# Editing a nanobody against the protease Prp

The starting design is a nanobody whose three binding loops sit against a helix and neighboring strands of Prp, the ribosomal processing cysteine protease of Peptoniphilus. Every structure and every effect on binding described here is a computer prediction, not a measurement.

Target sequence: MISIEIYKKDNLFFGFKSQGHADYSNGEYDIVCAGVSTLTQTLYFYLQDKGITDVEESQKQGYLYYKVKKNIEKPEVQAAFEFMLTGLELLKNNYSKYIKLKIMEVQND

Starting nanobody: QVQLQESGGGLVQAGGSLRLSCAASGNILSLARMGWYRQAPGKEREFVAAIRWRGGADYADSVKGRFTISRDNAKNTVYLQMNSLKPEDTAVYYCASNGGRYWGQGTQVTVSS

Backbone model:
């Protein structure tokens, strides 16, 4: 099971956390893990190329956390999150036993 | 974890050239923005150049037109071509990932007059 949380505040996406393993393939290449990893890592690389560099990130085996700290309101940031979310929803529809996807509304600190 | 291995440093006469290399391994996210910083004796570490995954580059004003950063994504390697070297370019050059989240060990560049 891969658990994915997408963070939203004031109707703006700003981050995500992905953790766990799909366990779709026993000891072989896991296409569910590959799909999630591609979508989440592409978001990070794309936004870095767009100059969105004021971020928090943490990565280890079976865990990826990412949060944009500034400029979340820019159209390219919101579009990138929406694109990733659409892709994750497609994966969940096809592999619902292996993916848990949740949008989290976050209050101001 | 992330490892950054510099090579290509050395002693060169003013007006000469050197090419630095940085091979990266470990965490794939560390490859998103690679760069070079330098530190001369008694000075703070300063930015030299950075390159994005798709090739966009940024340079410190002091090196523009003389230094060129490039990357080979298939080899996970970043290069710094240093031309028209000056004694002021003498420093330890550090490969850095994602604006200094990860650092290499450094390679000495010495430019003699």
């Amino acid at each position: 099971m891969i658990s994915i949380e997408i963070y939203k505040k004031d109707n703006l996406f700003f981050g995500f956390k992905s953790q766990g393993h799909a366990d779709y393939s026993n000891g072989e290449y896991d296409i569910v893990c590959a799909g999630v990893s591609t979508l989440t890592q592409t978001l990070y690389f794309y936004l870095q190329d767009k100059g969105i560099t004021d971020v928090e990130e943490s990565q280890k085996q079976g865990y990826l956390y990412y949060k944009v700290k500034k400029n979340i309101e820019k159209p390219e940031v919101q579009a990138a999150f929406e694109f990733m979310l659409t892709g994750l929803e497609l994966l969940k529809n096809n592999y619902s036993k292996y993916i848990k996807l949740k949008i989290m509304e976050v209050q101001n600190d | 974890q992330v490892q950054l291995q510099e090579s290509g440093g050395g002693l060169v006469q003013a007006g000469g050239s050197l090419r630095l290399s940085c091979a990266a391994s470990g965490n794939i996210l560390s490859l998103a923005r690679m760069g070079w910083y330098r530190q001369a004796p008694g000075k703070e570490r300063e930015f030299v150049a950075a390159i994005r995954w798709r090739g966009g580059a940024d340079y410190a004003d002091s090196v523009k037109g003389r230094f060129t950063i490039s990357r080979d994504n298939a080899k996970n390697t970043v290069y710094l071509q240093m031309n028209s070297l000056k004694p002021e370019d003498t420093a330890v050059y550090y490969c850095a990932s994602n604006g200094g989240r990860y650092w290499g060990q450094g390679t000495q560049v010495t430019v003699s007059s």

Numbering runs sequentially along each chain, not by an antibody scheme. In the binder's CDR1, Leu29, Leu31 and Ala32 gather around Tyr44 and Phe45 on the target's helix, while Asn27 hydrogen-bonds to the target's Gln59. In CDR2, Trp53 leans on Phe45 and joins Arg52 and Arg54 around the target's Asp49. In CDR3, Asn98 hydrogen-bonds to Tyr44, and Arg101 forms a salt bridge with Glu57 on a target strand.

Each trial edits the binder and is compared with the parent sequence, meaning the best design so far.

## Arg52 to Lys and Tyr102 to Trp

Arg52 rests against the target's Asp49, and Tyr102 has no steady contact. What happens with a smaller cation and a larger ring?

The pair ranks higher and becomes the parent sequence. Lys52 stays against Asp49 and adds a hydrogen bond to its backbone, while Trp102 reaches the target's Glu57. Leu29 slips off Phase-neighboring contact with Phe45, and Arg54 keeps only its backbone bond to Asp49. Either edit could supply the gain.

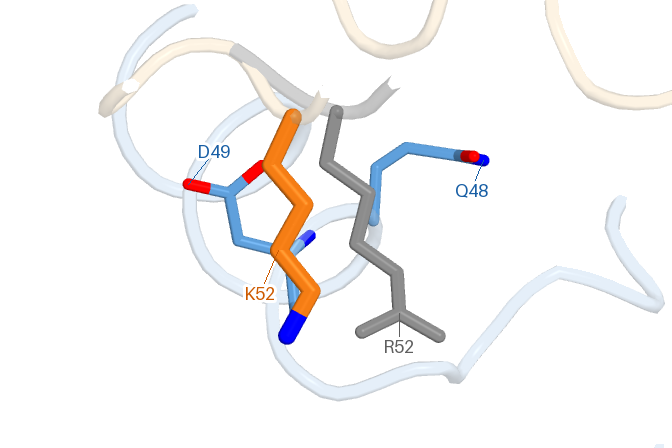
Arg52 to Lys near Gln48 and Asp49, with the old side chain gray, the new one orange and target residues blue. These views use one predicted model apiece and draw its polar contacts as dashes; the text counts only contacts that most of the models share.

## Arg54 to Thr and Trp102 to Tyr

Arg54 bonds through its backbone to the target's Asp49, and Trp102 lies against Glu57. Can smaller residues do these jobs?

The result is a large predicted loss, with no reliable placement of the binder. The starting design docks with Tyr102, so suspicion falls on removing a positive charge near Asp49, though the edits are not separated.

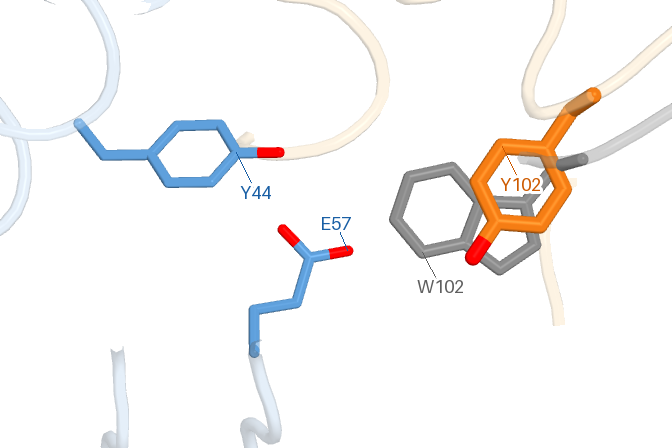
Trp102 to Tyr, with the target's Tyr44 and Glu57.

## Trp53 to Gln

Trp53 covers the target's Phe45 and makes a backbone hydrogen bond to Asp49. How does a polar side chain fare?

It ranks far lower, and the docking becomes uncertain. Glutamine offers the same backbone, so the missing ring against Phe45 is the likely cause.

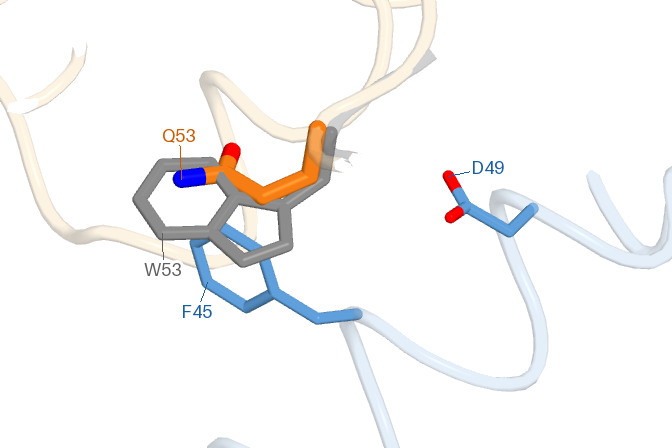
Trp53 to Gln, laid onto the parent's pose, with the target's Phe45 and Asp49.

## Ile28 to Val and Arg101 to Lys

In the parent sequence, Ile28 touches the target's Phe45 and Arg101 pairs with Glu57. Do these conservative edits matter?

The ranking is essentially unchanged, so the parent sequence stays. Val28 touches Gln41 and Phe45, and Lys101 keeps the salt bridge while pressing against Glu57, though Trp102 loses its contact there. Preserving hydrophobicity and charge seems sufficient.

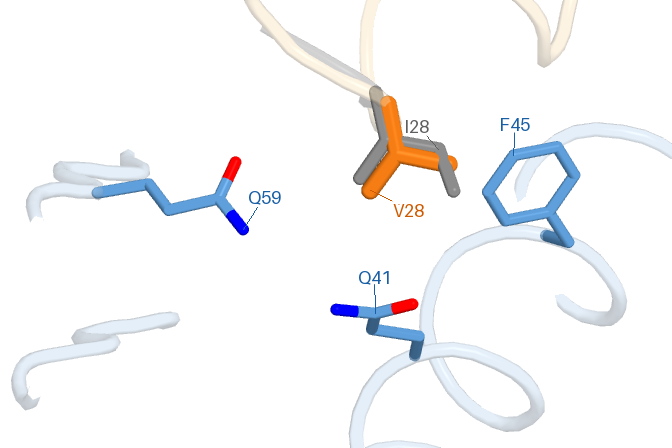
Ile28 to Val, with the target's Gln41, Phe45 and Gln59.

## Ile28 to Val

What if Ile28, beside the target's Phe45, is shortened alone?

The edit is computed to be neutral and is not kept. Valine still reaches Phe45, suggesting that isoleucine's extra carbon adds little.

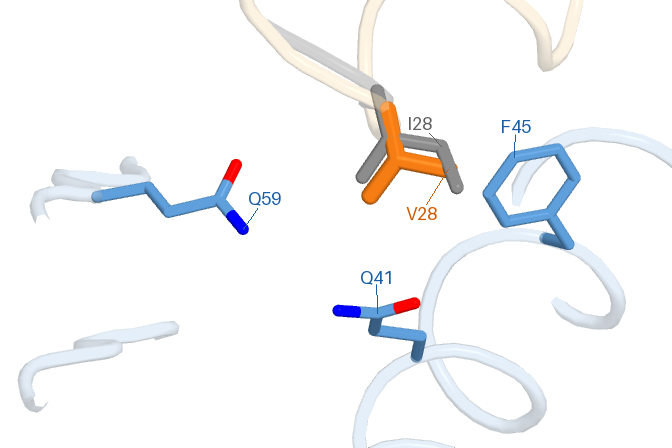
Ile28 to Val alone, near the target's Gln41, Phe45 and Gln59.

## Leu31 to Phe and Arg101 to Ser

Leu31 sits on the target's Phe45, and Arg101 bridges to Glu57. What comes of an aromatic ring and a small hydroxyl side chain here?

Together they are computed to be unfavorable. Neither new residue holds a steady contact. Ile28 leaves Phe45, and Leu29 and Trp102 leave Glu57. New contacts from Asn27 to Gln59 and from Leu29 to Gln41 and Phe45 apparently fail to compensate, and either edit may be responsible.

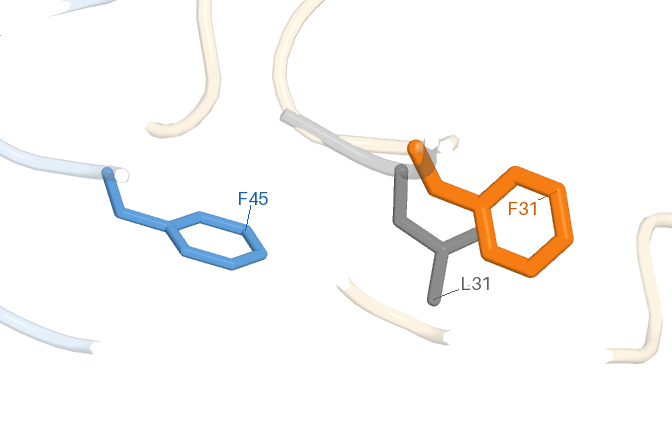
Leu31 to Phe, with the target's Phe45.

## Leu29 to Val and Arg54 to Ser

Leu29 spans the target's Tyr44, Glu57 and Gln59, while Arg54's backbone bonds to Asp49. What is the effect of shortening both?

The variant ranks far lower and has no dependable pose. Valine may be too short to span helix and strand, or Arg54's charge may be missed, as suspected with threonine.

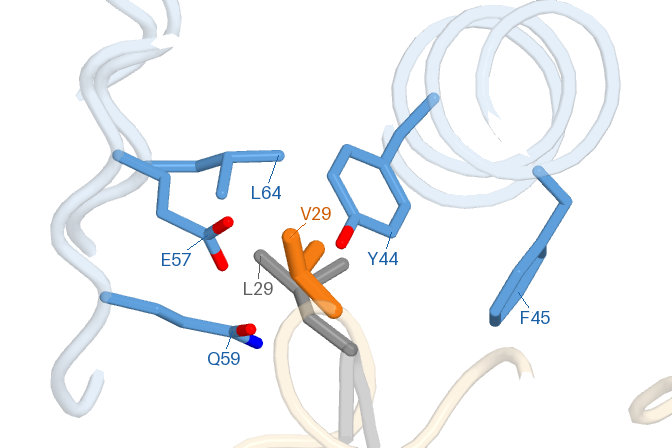
Leu29 to Val, with the target's Tyr44, Phe45, Glu57, Gln59 and Leu64.

## Ala32 to Met and Asn98 to Asp

Ala32 nestles among the target's Tyr44, Phe45 and Gln48, and Asn98 hydrogen-bonds to Tyr44. How do added length and a negative charge fare?

A large predicted loss follows, leaving the binding position unresolved. Methionine may crowd the helix, and aspartate may repel the target's nearby Glu57. This trial cannot distinguish the two.

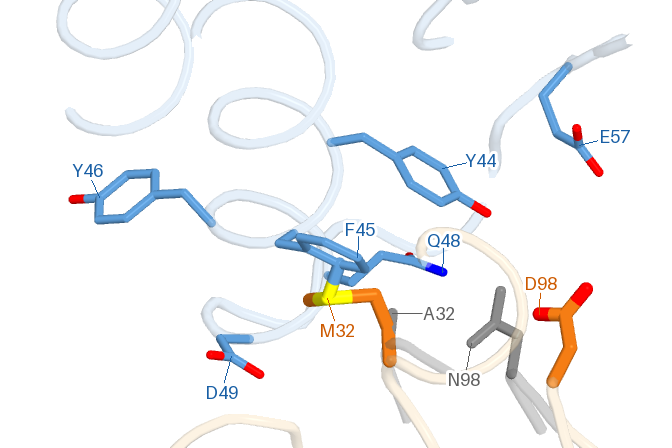
Ala32 to Met and Asn98 to Asp, near the target's Tyr44, Phe45, Gln48 and Glu57.

## Asn27 to Ser

Asn27 only grazes the target's Gln59 in the parent sequence. Does serine change anything?

The design ranks about level, and Asn27 stays. Ser27 does hydrogen-bond to Gln59, but a bond at the interface's edge may merely replace one with water.

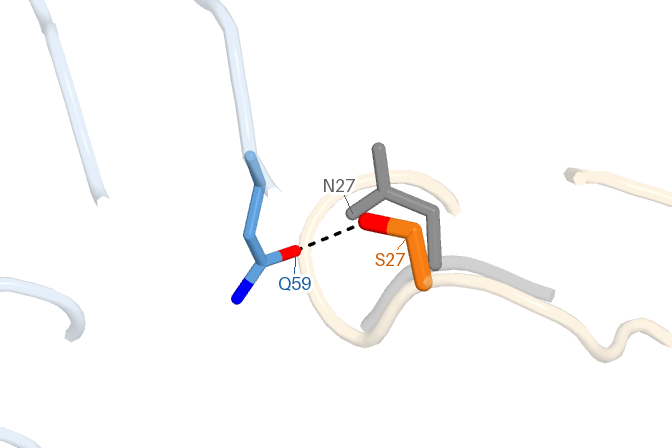
Asn27 to Ser, with the target's Gln59.

## Trp53 to Ile

Trp53 contacts the target's Phe45 and Asp49. Can a branched hydrophobic residue stand in?

The edit is computed to be strongly unfavorable, and no convincing complex emerges. Given the glutamine result too, this position probably needs a broad, flat ring rather than hydrophobicity alone.

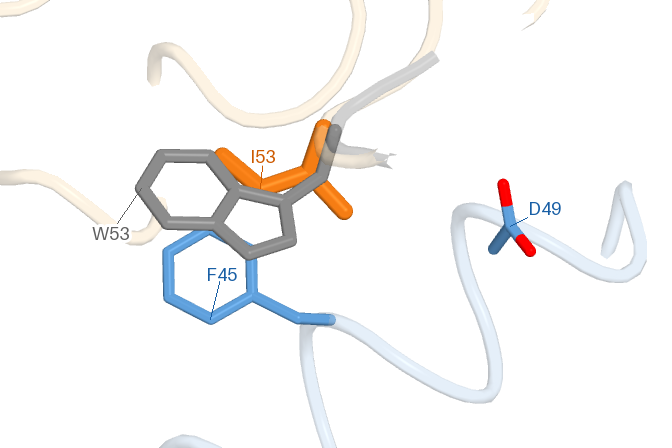
Trp53 to Ile, with the target's Phe45 and Asp49.

## Ala32 to Ile

Ala32's methyl group meets the target's Tyr44, Phe45 and Gln48. What does a larger hydrophobic group do?

It brings a large predicted loss and an unsettled pose. With no accompanying edit, position 32 is responsible, probably because there is little spare room against the helix.

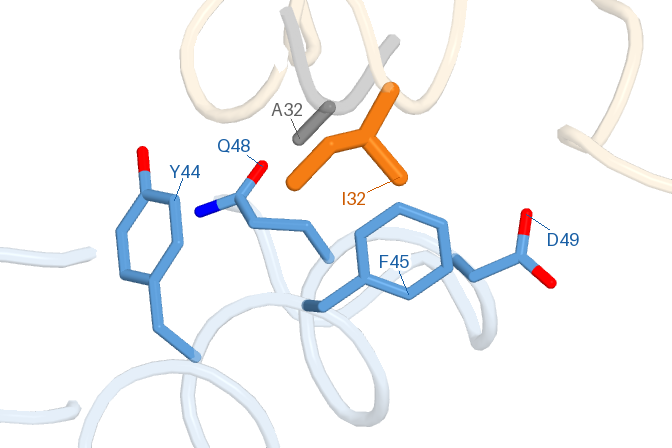
Ala32 to Ile, with the target's Tyr44, Phe45, Gln48 and Asp49.

## Ile28 to Trp and Trp53 to Tyr

Both old residues touch the target's Phe45, and Trp53 also bonds to Asp49. How does this pair of aromatic edits rank?

It ranks lower. Tyr53 preserves tryptophan's contacts, consistent with a need for a ring. Trp28 spreads over the target's Gln41, Tyr44, Phe45, Gln59 and Leu64, but Ala32 loses Tyr44 and Trp102 loses Glu57. The added bulk may shift the binder, or tyrosine may cover Phe45 less well.

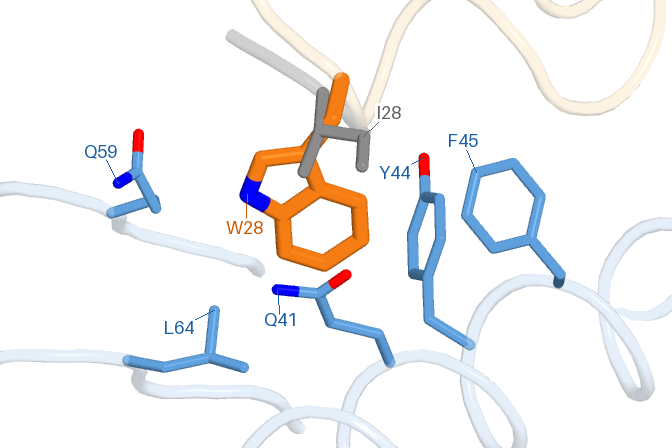
Ile28 to Trp, with the target's Gln41, Tyr44, Phe45, Gln59 and Leu64.

## Asn98 to Arg

Asn98 hydrogen-bonds to the target's Tyr44. What does a long, positive side chain do in its place?

This edit yields a predicted gain and joins Lys52 and Trp102 in the new parent sequence. Arg98 keeps the Tyr44 bond, lies along Gln48 and forms a salt bridge with Glu57. Leu29 also gains a backbone hydrogen bond to Tyr44. Arginine's reach and charge plausibly let it grip helix and strand together.

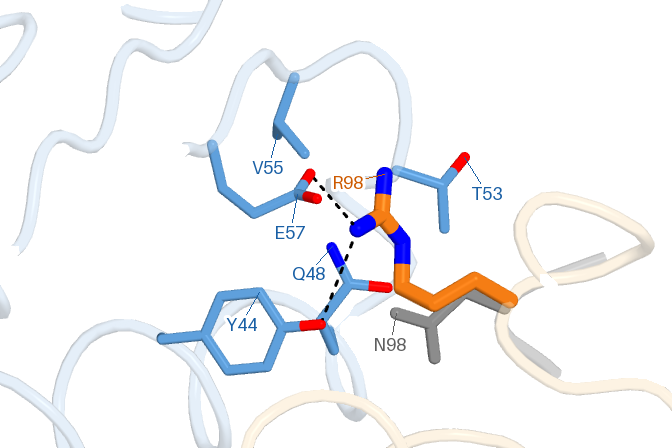
Asn98 to Arg, with the target's Tyr44, Gln48, Thr53, Val55 and Glu57.

## Ala32 to Leu and Arg98 to Leu

Ala32 faces the target's Tyr44, Phe45 and Gln48, while Arg98 engages Tyr44, Gln48 and Glu57. Does leucine suit these positions?

The pair ranks far lower, with no trustworthy docking. Leu98 can supply neither hydrogen bond nor salt bridge, and Leu32 probably crowds the helix. Either could account for the result.

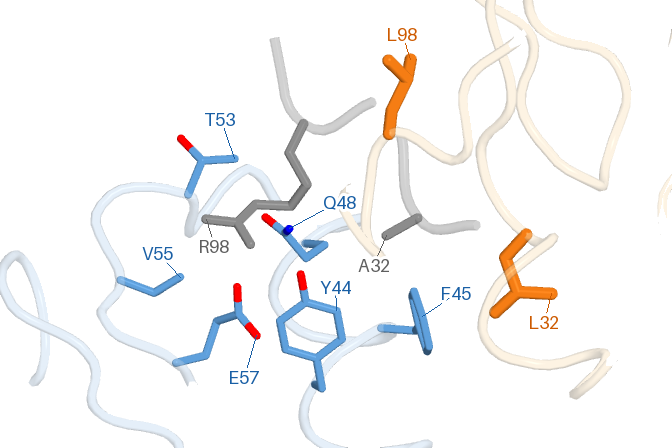
Ala32 to Leu and Arg98 to Leu, near the target's Tyr44, Phe45, Gln48 and Glu57.

## Ala32 to His

Ala32 adjoins the target's Tyr44, Phe45 and Gln48. How does a flat, polar ring fare among them?

It is computed to be highly unfavorable, and the binder finds no clear seat. Every larger residue tried here, alone or paired, gives this result, which points to size as the problem.

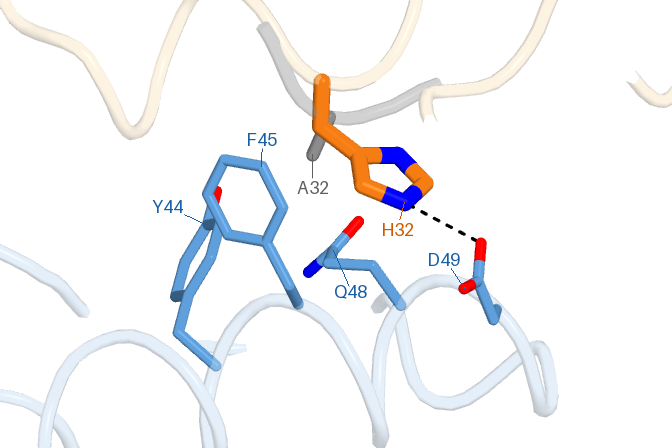
Ala32 to His, with the target's Tyr44, Phe45, Gln48 and Asp49.

## Arg101 to Gly

Arg101 shares the target's Glu57 with Arg98. Is its side chain dispensable?

Removing it causes a large predicted loss. Gly101 makes no lasting contact, Arg98 lets go of Tyr44 and Gln48, and Leu29 loses its backbone bond to Tyr44. The salt bridge, which lysine preserved and serine did not, may anchor CDR3, and glycine could loosen the loop further.

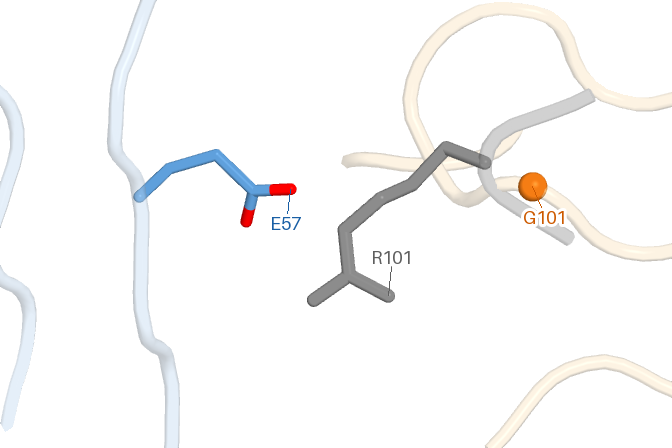
Arg101 to Gly, with the target's Glu57.

## Lys52 to His

Lys52 rests on the target's Asp49 and hydrogen-bonds to its backbone. Can histidine fill that role?

The variant ranks far lower, and its placement is unreliable. Shorter and mostly uncharged, histidine probably cannot complement Asp49 as lysine and arginine do.

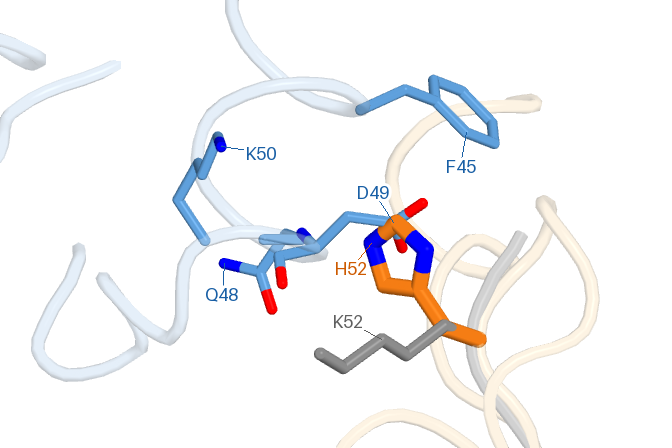
Lys52 to His, laid onto the parent's pose, with the target's Phe45, Gln48, Asp49 and Lys50.

## What this target wants

The best design carries Arg52 to Lys, Asn98 to Arg and Tyr102 to Trp. It ranks far higher than the start, although its predicted interface is only moderately certain.

Final nanobody: QVQLQESGGGLVQAGGSLRLSCAASGNILSLARMGWYRQAPGKEREFVAAIKWRGGADYADSVKGRFTISRDNAKNTVYLQMNSLKPEDTAVYYCASRGGRWWGQGTQVTVSS

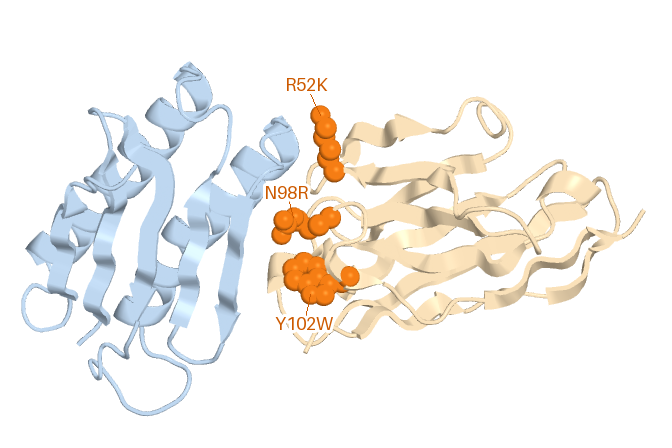
The final complex, with the target pale blue, the binder pale orange and side chains that differ from the start as orange spheres.

The predictions favor a close hydrophobic fit around the target's Tyr44 and Phe45, with a tiny residue at binder position 32 and an aromatic one, so far best as tryptophan, at 53. Leu29 and Leu31 line this patch too, though they were changed only in paired edits. Position 28 accepts isoleucine or valine, and position 27 asparagine or serine.

They also favor long, positive side chains facing the acidic residues on either side. Lys52 and probably Arg54 serve the target's Asp49, while Arg98 and an arginine or lysine at 101 serve Glu57, with Trp102 alongside. The edits to avoid, on this computed evidence, are those that enlarge Ala32, remove the ring at 53 or strip these positive charges.